# Antibody variants against the bleomycin resistance protein

Our target is the bleomycin resistance protein from Pseudomonadota: MIDVFPEADTLPLFPSRDFKKTIAFYDKLGFGVDLHVPGPEGYLILVSGPMELHFFPCPDLDPKTSIVGVYIRSDDVDTLFDIISPEFLPGEGIPRYEPPADRPWGMREFYVVDEDGSILKFGQQIE

Our starting antibody Fv has a heavy chain (HC) and a light chain (LC), each numbered sequentially: VH: QVQLVQSGAEVKKPGASVKVSCKAFGYIFTYYYIHWVRQAPGQGLEWVGWIYADSGETNYAQKFQGRVTMTRDTSISTAYMELSRLRSDDTAVYYCARVRGPYSSFDIWGQGTMVTVSS VL: DIQMTQSPSSVSASVGDRVTIACRASESSYGLLNWYQQRPGKAPQLLIYADDFLQSGVPSRFSGSGSGTDFTLTINSLQPEDFATYYCQQSSYDGVTFGGGTKLEIK

A model of the two together, with the target as the first chain:
């Protein structure tokens, strides 16, 4: 047995144009502030139970050109969707949400795109 | 529906202890912090401390260090605040409030528990 | 530790008036300044979070403004239900601090 990464966690790191706006956006999705260091060398950590998202300042970001995202595995994406309740967002554009649906690659998924263009993909394996 | 329900009013003598409970409904208790805030009659809000429901980690205001103990029972989604060596200036309404992270806003509050300390 | 100075301590106003309430912090908030409303006999309720963002379900006549250390809560066109006490609040590693409160009374 080879133990390459014992006791290690991987955490997503996203750009943010404005930490205050990012705090407000993710508050509506059930996230709270764990760390807030303002300024150009700043850092933001948002938490919601076991979920932890990290952010760095990127004031010149164009959200339309963003290619960053995270895949979040869940045992029950429909329940998670109801908890997160992203339906206040538009169904297209930036920001947006897409409701749970079965995908051809064998996953049931929903998506949230934040104001900076970063995507949260929530997936459950279809049994 | 999301709510916090606190235990009933208490009347205590100086030197005694009081333990206030705060039961959570309608959300995943272990995902949140519970803060305790008190309000003496006719006065403002005063922070007592917090407990993280998952780990049981606590942080107490300096004024209460050594007199307050915050605990929780995750099996019944309940947080507790115990204040010992009571004195008359501990007379207040004690609130619990839910917070998503240690630096977030207090979005859901309990109804409050009146604790009266009289000689 | 953060010190929060809130002014005025009380204000009398009439329905329809515009009222401003000030909060000064000893340390910059950077998105961690919140405002609460407390009606008589009730628990506080969140109005404004992250310095100036309106909480869901709060009427648009409430607004927050300011940055750094100086903040203002504004209530446009007061309604009967707005007569209450208002608190600002900020968090740090050292704990949570509330302002002293501003009691808004009917004239």
């Amino acid at each position: 047995m080879i133990d390459v990464f014992p006791e290690a966690d991987t955490l997503p790191l996203f750009p943010s144009r404005d930490f205050k706006k990012t705090i407000a956006f993710y508050d509506k999705l059930g996230f709270g502030v764990d760390l807030h260091v303002p300024g150009p060398e700043g850092y933001l950590i948002l938490v919601s139970g076991p979920m932890e998202l990290h952010f760095f300042p990127c004031p010149d970001l164009d959200p339309k050109t963003s290619i960053v995202g995270v895949y979040i595995r869940s045992d029950d994406v429909d329940t998670l969707f109801d908890i997160i309740s992203p339906e206040f967002l538009p169904g297209e554009g930036i920001p947006r949400y897409e409701p749970p649906a079965d995908r051809p690659w064998g996953m049931r998924e929903f998506y949230v795109v934040d104001e900076d263009g970063s995507i949260l993909k929530f997936g459950q394996q279809i049994e | 529906q999301v709510q916090l329900v606190q235990s009933g009013a208490e009347v205590k003598k100086p030197g005694a202890s009081v333990k206030v409970s705060c039961k959570a409904f309608g959300y995943i208790f272990t995902y949140y912090y519970i803060h305790w805030v008190r309000q003496a009659p006719g006065q403002g809000l005063e922070w007592v401390g917090w407990i993280y429901a998952d780990s049981g980690e606590t942080n107490y205001a300096q004024k209460f260090q050594g007199r307050v103990t915050m605990t929780r029972d995750t099996s019944i989604s309940t947080a507790y605040m115990e204040l010992s060596r009571l004195r008359s200036d501990d007379t207040a309404v004690y609130y619990c409030a839910r917070v998503r992270g240690p630096y977030s806003s207090f979005d859901i509050w309990g109804q409050g528990t009146m604790v009266t300390v009289s000689s | 530790d953060i010190q929060m100075t809130q002014s005025p301590s009380s204000v009398s106003a009439s329905v329809g008036d515009r009222v401003t309430i000030a909060c000064r912090a000893s340390e910059s908030s950077y998105g961690l300044l919140n405002w609460y409303q407390q009606r008589p006999g009730k628990a506080p309720q969140l109005l404004i979070y992250a310095d100036d963002f309106l909480q869901s379900g709060v009427p648009s006549r409430f607004s927050g403004s300011g940055s750094g250390t100086d903040f203002t809560l504004t209530i446009n066109s007061l309604q009967p239900e707005d007569f209450a006490t208002y608190y600002c609040q900020q968090s740090s590693y050292d704990g949570v601090t509330f302002g002293g409160g501003t009691k808004l009374e009917i004239k």

Every structure and every shift in binding here comes from prediction, not measurement.

## CDR-H3 and CDR-L2

We begin with tryptophan in place of HC Gly101, a CDR-H3 residue that just grazes the target's Gly32, Val33 and Val47. This variant ranks far lower than the starting design, which remains the parent. No reliable pose emerges, so we can only infer that the large ring finds no room so close to the target's strands.

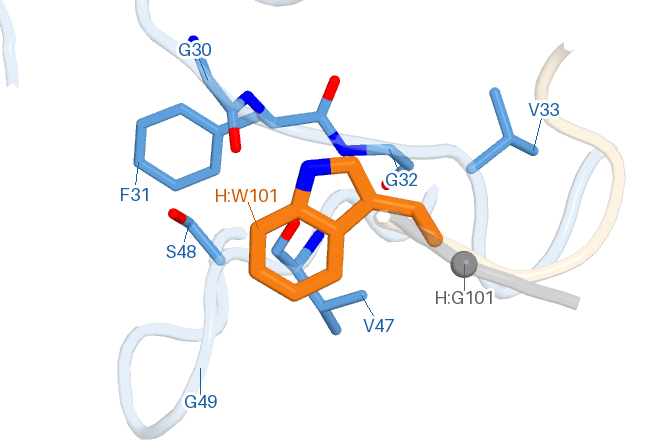
Tryptophan (orange) in place of HC Gly101 (gray), laid onto the parent's pose, with target residues including Gly32, Val33 and Val47 in blue. In every panel, a dashed line is a polar contact in that particular model; the text goes by what most predictions agree on, which may be fewer bonds.

Next door, we have isoleucine in place of HC Pro102, which rests against the target's Asp34. The substitution is predicted to be helpful, and this variant becomes the parent. The isoleucine backbone hydrogen-bonds to the backbone of target Val33, and also to Asp34. Remember that proline has no amide hydrogen and restricts the chain's shape. Replacing it probably lets the loop pair better with the target's strand.

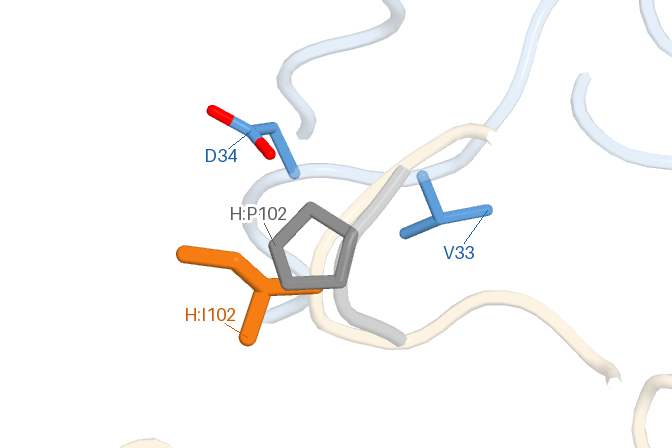
Isoleucine in place of HC Pro102, beside target Val33 and Asp34.

Over in CDR-L2, consider leucine in place of LC Phe53, whose ring lies against Lys20 and Ala24 on a target helix. The variant ranks about level with the parent, so phenylalanine stays. Leucine touches target Ile23 and Ala24, and the backbone of LC Ala50 gains a hydrogen bond to target Lys20. Meanwhile, backbone pairing with target Val33 shifts from HC Ile102 to HC Ser104, and HC Tyr103 loses its packing there. Either hydrophobic side chain seems able to cover this helix.

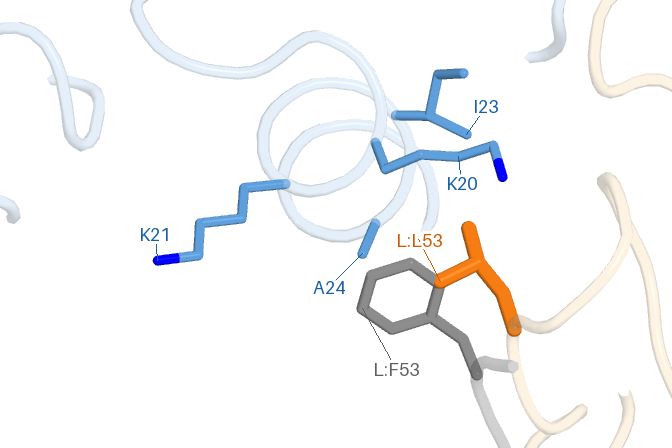
Leucine in place of LC Phe53, with target Lys20, Lys21, Ile23 and Ala24.

Back in CDR-H3, we put lysine in place of HC Arg100. The arginine lies along target Gly30, Phe31 and Gly32 and hydrogen-bonds to the Gly30 backbone. Lysine outperforms it in silico, and we carry the substitution forward. The hydrogen bond goes, but the packing survives, and a salt bridge forms with target Asp27. Both residues are positive, so the gain likely comes from where lysine places its charge.

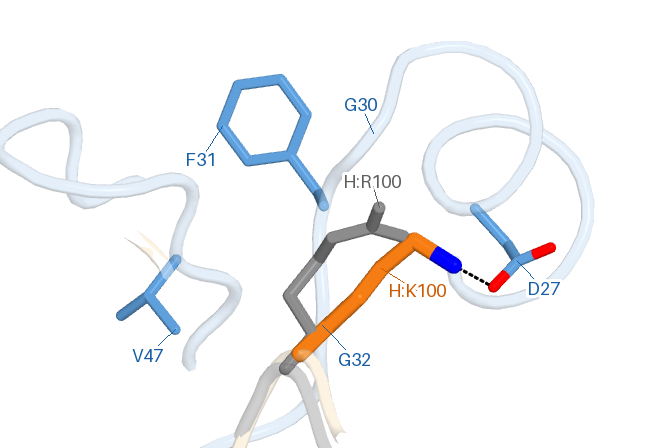
Lysine in place of HC Arg100, with target Asp27, Gly30, Phe31 and Gly32.

Now take leucine in place of HC Ser104, whose hydroxyl hydrogen-bonds to the backbone of target Val33. This is predicted to diminish binding sharply, and we keep the parent. The complex cannot be modelled with confidence. Leucine's side chain cannot make that hydrogen bond, and its bulk may also push the loop off the strand.

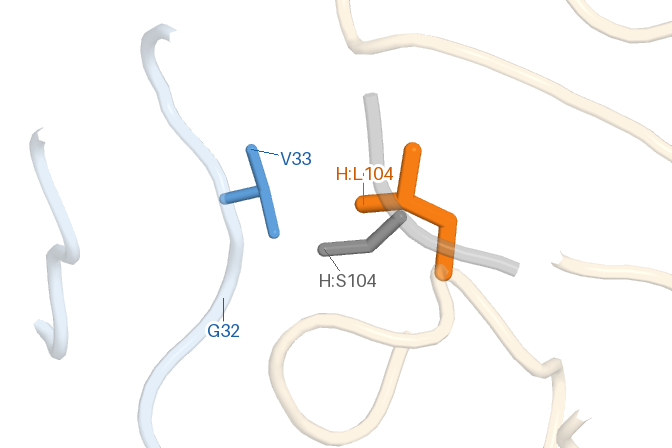
Leucine in place of HC Ser104, near target Gly32 and Val33.

## CDR-H1 and the LC framework

In CDR-H1, we try serine in place of HC Ile28, which only brushes Ile83 on a target helix. The variant ranks lower, so isoleucine stays. Serine makes no consistent contact with the target. A small hydrophobic contribution may be lost, though so faint a contact hardly explains the result by itself.

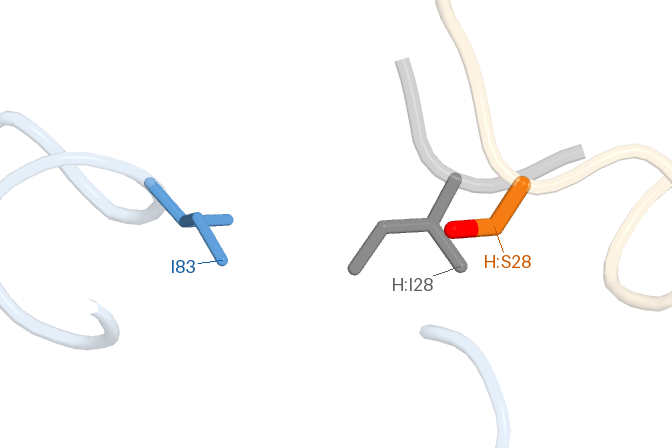
Serine in place of HC Ile28, with target Ile83.

Along the same loop comes arginine in place of HC Tyr31, whose ring sits against the target's Gly49 and Pro50. The substitution is predicted to be very harmful and is set aside. We get no trustworthy pose to inspect. Glycine and proline offer a surface that suits a flat ring, and a flexible, charged side chain is probably a poor replacement.

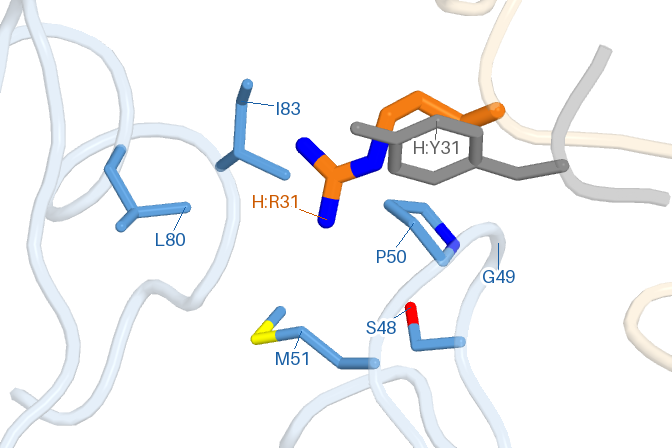
Arginine in place of HC Tyr31, with target residues including Ser48, Gly49 and Pro50.

What about aspartate in place of LC Tyr49? This framework tyrosine leans on Ala24 and Asp27 of the target helix. The variant underperforms badly in silico, leaving the parent unchanged. Its position on the target is uncertain. Plausibly, aspartate gives up the ring's packing and is too short to carry its negative charge away from target Asp27 to a useful partner.

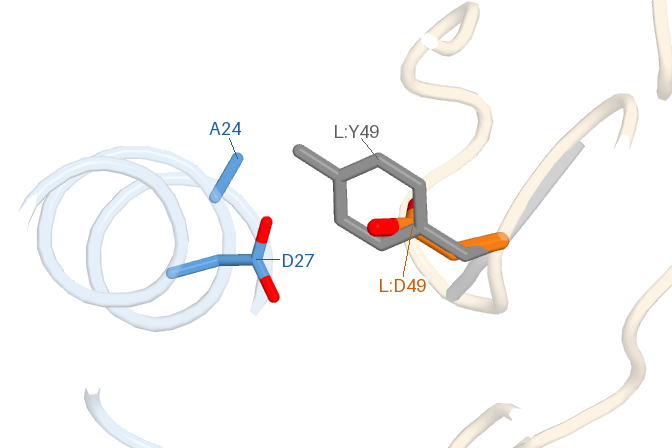
Aspartate in place of LC Tyr49, laid onto the parent's pose beside target Ala24 and Asp27.

## CDR-H3 along the target's strand

We return to CDR-H3 with leucine in place of HC Lys100. Recall that this lysine pairs with target Asp27 and stretches across Gly30, Phe31 and Gly32. Leucine ranks far below the parent, so we retain lysine. No dependable pose comes back, but leucine cannot form a salt bridge, and its branched shape may fit poorly where a slender chain lies.

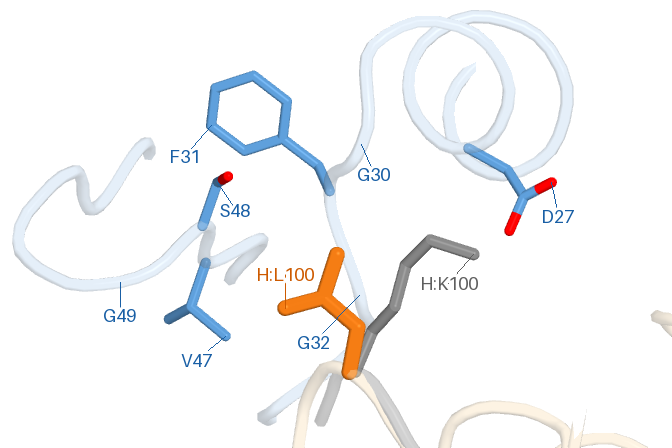
Leucine in place of HC Lys100, laid onto the parent's pose near target Asp27, Gly30, Phe31 and Gly32.

The next variant has asparagine in place of HC Ser104, the serine that bonds to the target's Val33 backbone. It underperforms the parent in silico and is not kept. Asparagine still makes that hydrogen bond and adds packing against target Gly32 and Val33, while HC Tyr103 picks up target His36. However, HC Lys100 loses touch with target Gly30, and LC Leu32 with target Val33. The larger side chain appears to unsettle its neighbours, suggesting that size matters here alongside hydrogen bonding.

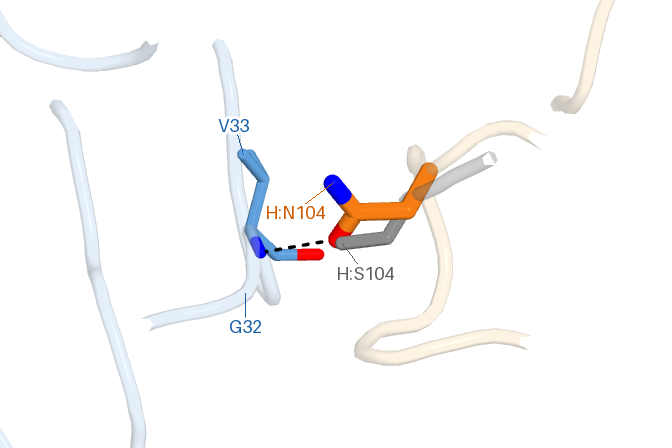
Asparagine in place of HC Ser104, beside target Gly32 and Val33.

Now we put glutamine in place of HC Gly101, which in this parent lightly skims target Gly32, Val33, Asp34 and Val47. The substitution is predicted to diminish binding greatly, and glycine remains. There is no convincing model of the complex. Glutamine is slimmer and more polar than tryptophan, yet it may still be too much for this space.

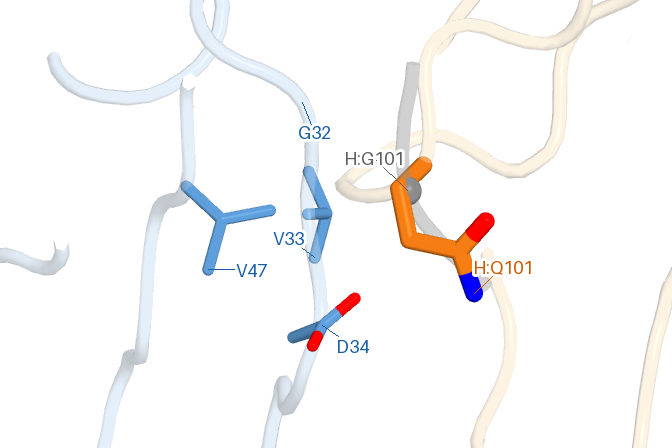
Glutamine in place of HC Gly101, laid onto the parent's pose with target Gly32, Val33, Asp34 and Val47.

Consider tyrosine in place of HC Lys100, again replacing the salt bridge to target Asp27 and the contact from Gly30 to Gly32. This variant ranks much lower, and the parent stands. Without a credible pose we must reason from chemistry: tyrosine, like leucine, lacks the positive charge and flexible reach that lysine and arginine share.

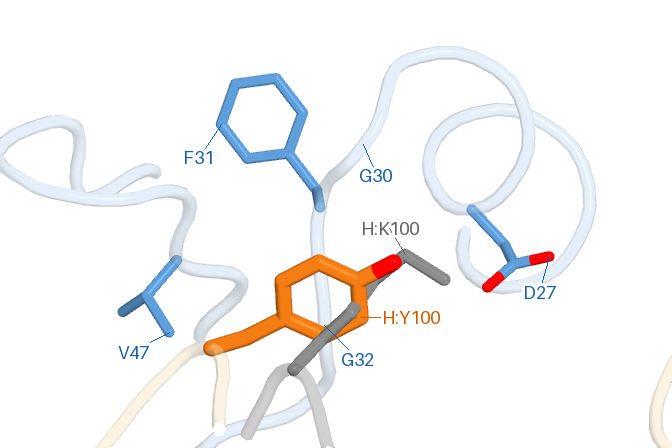
Tyrosine in place of HC Lys100, with target Asp27, Gly30, Phe31, Gly32 and Val47.

Next is leucine in place of HC Tyr103. The tyrosine pairs backbone to backbone with target Val33 and lies over Val33, Asp34 and Leu35. Leucine is predicted to boost binding, and this variant becomes the parent. All those contacts persist. Elsewhere, LC Tyr93 gains a hydrogen bond to the backbone of target Asp34, while LC Asp52 loses its salt bridge to target Lys20. Perhaps the smaller side chain lets CDR-L3 settle closer, but this exchange of contacts does not clearly explain the gain.

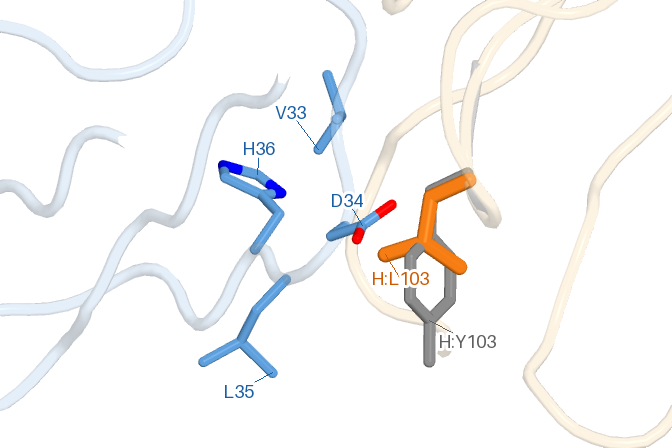
Leucine in place of HC Tyr103, along target Val33, Asp34, Leu35 and His36.

On that parent we try tyrosine in place of HC Gly101, still in glancing contact with target Gly32, Val33, Asp34 and Val47. It underperforms by a wide margin in silico, so we keep glycine. Here too the pose is unresolved. Tryptophan, glutamine and tyrosine fare alike, which suggests either that space is tight or that the loop needs a backbone shape that glycine adopts easily.

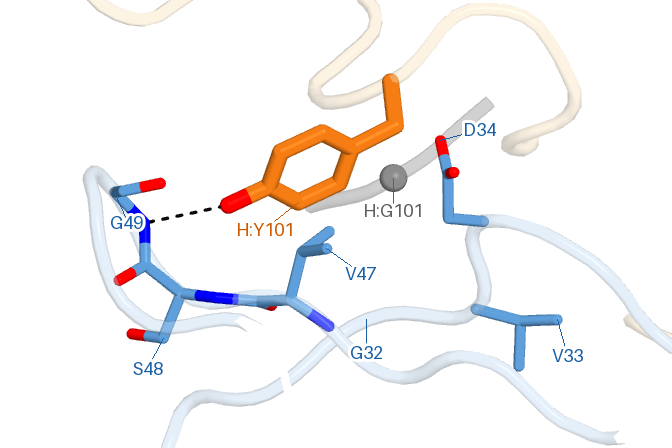
Tyrosine in place of HC Gly101, laid onto the parent's pose near target Gly32, Val33, Asp34 and Val47.

## The LC side of the interface

In CDR-L2, we put glutamate in place of LC Asp51, which forms a salt bridge with target Lys20. The substitution is predicted to be harmless but no improvement, and aspartate stays. Glutamate preserves the bridge. Target Lys20 also gains a salt bridge with LC Asp52 and a hydrogen bond to the LC Ala50 backbone, while LC Phe53 slips off target Lys21. The flexible lysine can apparently meet an acid of either length.

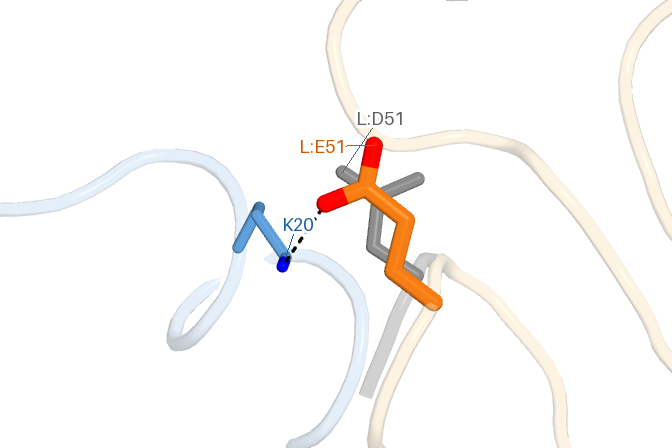
Glutamate in place of LC Asp51, beside target Lys20.

In CDR-L1, take phenylalanine in place of LC Tyr30. The tyrosine touches target His36 and Pro38, and its backbone hydrogen-bonds to His36. The ranking hardly moves, and we stay with the parent. Phenylalanine keeps the backbone bond and rests against target Val37 and Pro38, so the hydroxyl seems dispensable.

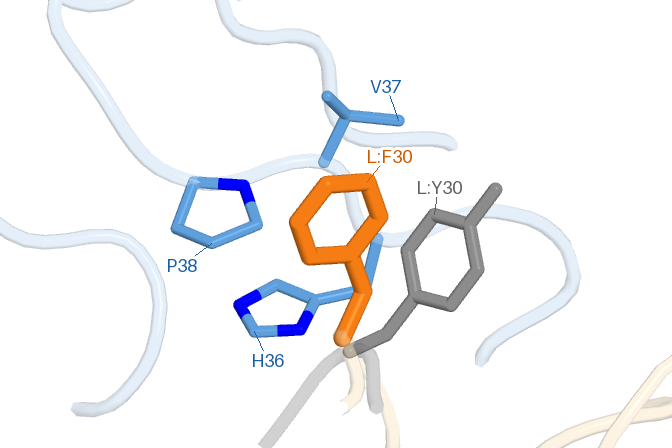
Phenylalanine in place of LC Tyr30, with target His36, Val37 and Pro38.

Then we have glutamate in place of LC Tyr49, the framework ring against target Ala24 and Asp27. This variant ranks about the same as the parent and is not carried forward. Glutamate trades the ring's contacts for a salt bridge with target Lys28, and the antibody adopts a different pose. Its extra length may reach a partner that aspartate cannot, but with the pose changed, we cannot treat it as a simple stand-in for tyrosine.

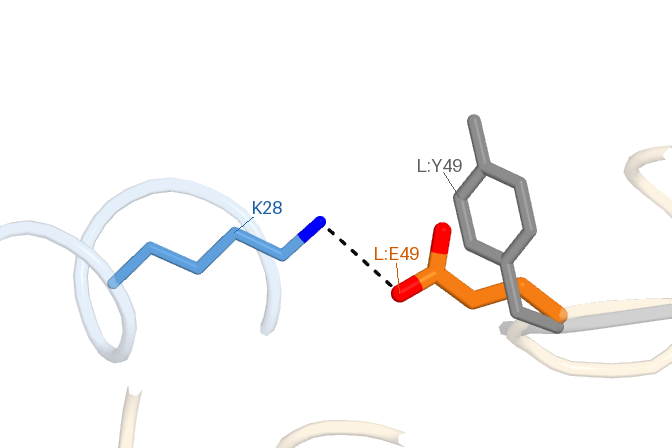
Glutamate in place of LC Tyr49 near target Lys28, with the parent laid onto the variant's pose.

## The whole interface

The best design carries lysine in place of HC Arg100, isoleucine in place of HC Pro102 and leucine in place of HC Tyr103. It ranks far higher than the start, and its interface is predicted with confidence.

Here is its sequence: VH: QVQLVQSGAEVKKPGASVKVSCKAFGYIFTYYYIHWVRQAPGQGLEWVGWIYADSGETNYAQKFQGRVTMTRDTSISTAYMELSRLRSDDTAVYYCARVKGILSSFDIWGQGTMVTVSS VL: DIQMTQSPSSVSASVGDRVTIACRASESSYGLLNWYQQRPGKAPQLLIYADDFLQSGVPSRFSGSGSGTDFTLTINSLQPEDFATYYCQQSSYDGVTFGGGTKLEIK

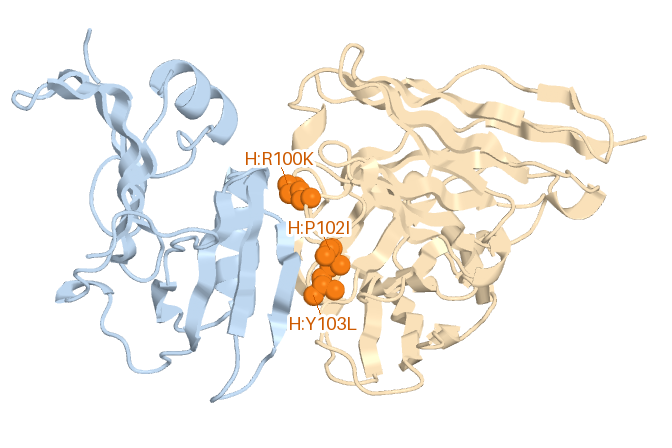
The whole final complex, with the target in pale blue, the antibody in pale orange and the side chains that differ from the start as orange spheres.

So what does this target want from a binder? The predictions favor a CDR-H3 that lies close along the target strand from Gly32 to Leu35, pairing with the Val33 backbone. They prefer lysine at HC 100 to reach target Asp27, glycine at HC 101, and a residue with a free backbone amide, such as isoleucine, at HC 102. Leucine is favored over tyrosine at HC 103, and the small, hydrogen-bonding serine at HC 104.

Around that loop, they favor tyrosine at HC 31 against target Gly49 and Pro50, and isoleucine over serine at HC 28. The LC appears more tolerant, accepting either acid at LC 51 opposite target Lys20, phenylalanine or leucine at LC 53, and tyrosine or phenylalanine at LC 30. Tyrosine at LC 49 suits this pose, while glutamate matches it only in another.

The predictions warn against large side chains at HC 101, extra bulk at HC 104, uncharged replacements at HC 100, arginine at HC 31 and aspartate at LC 49.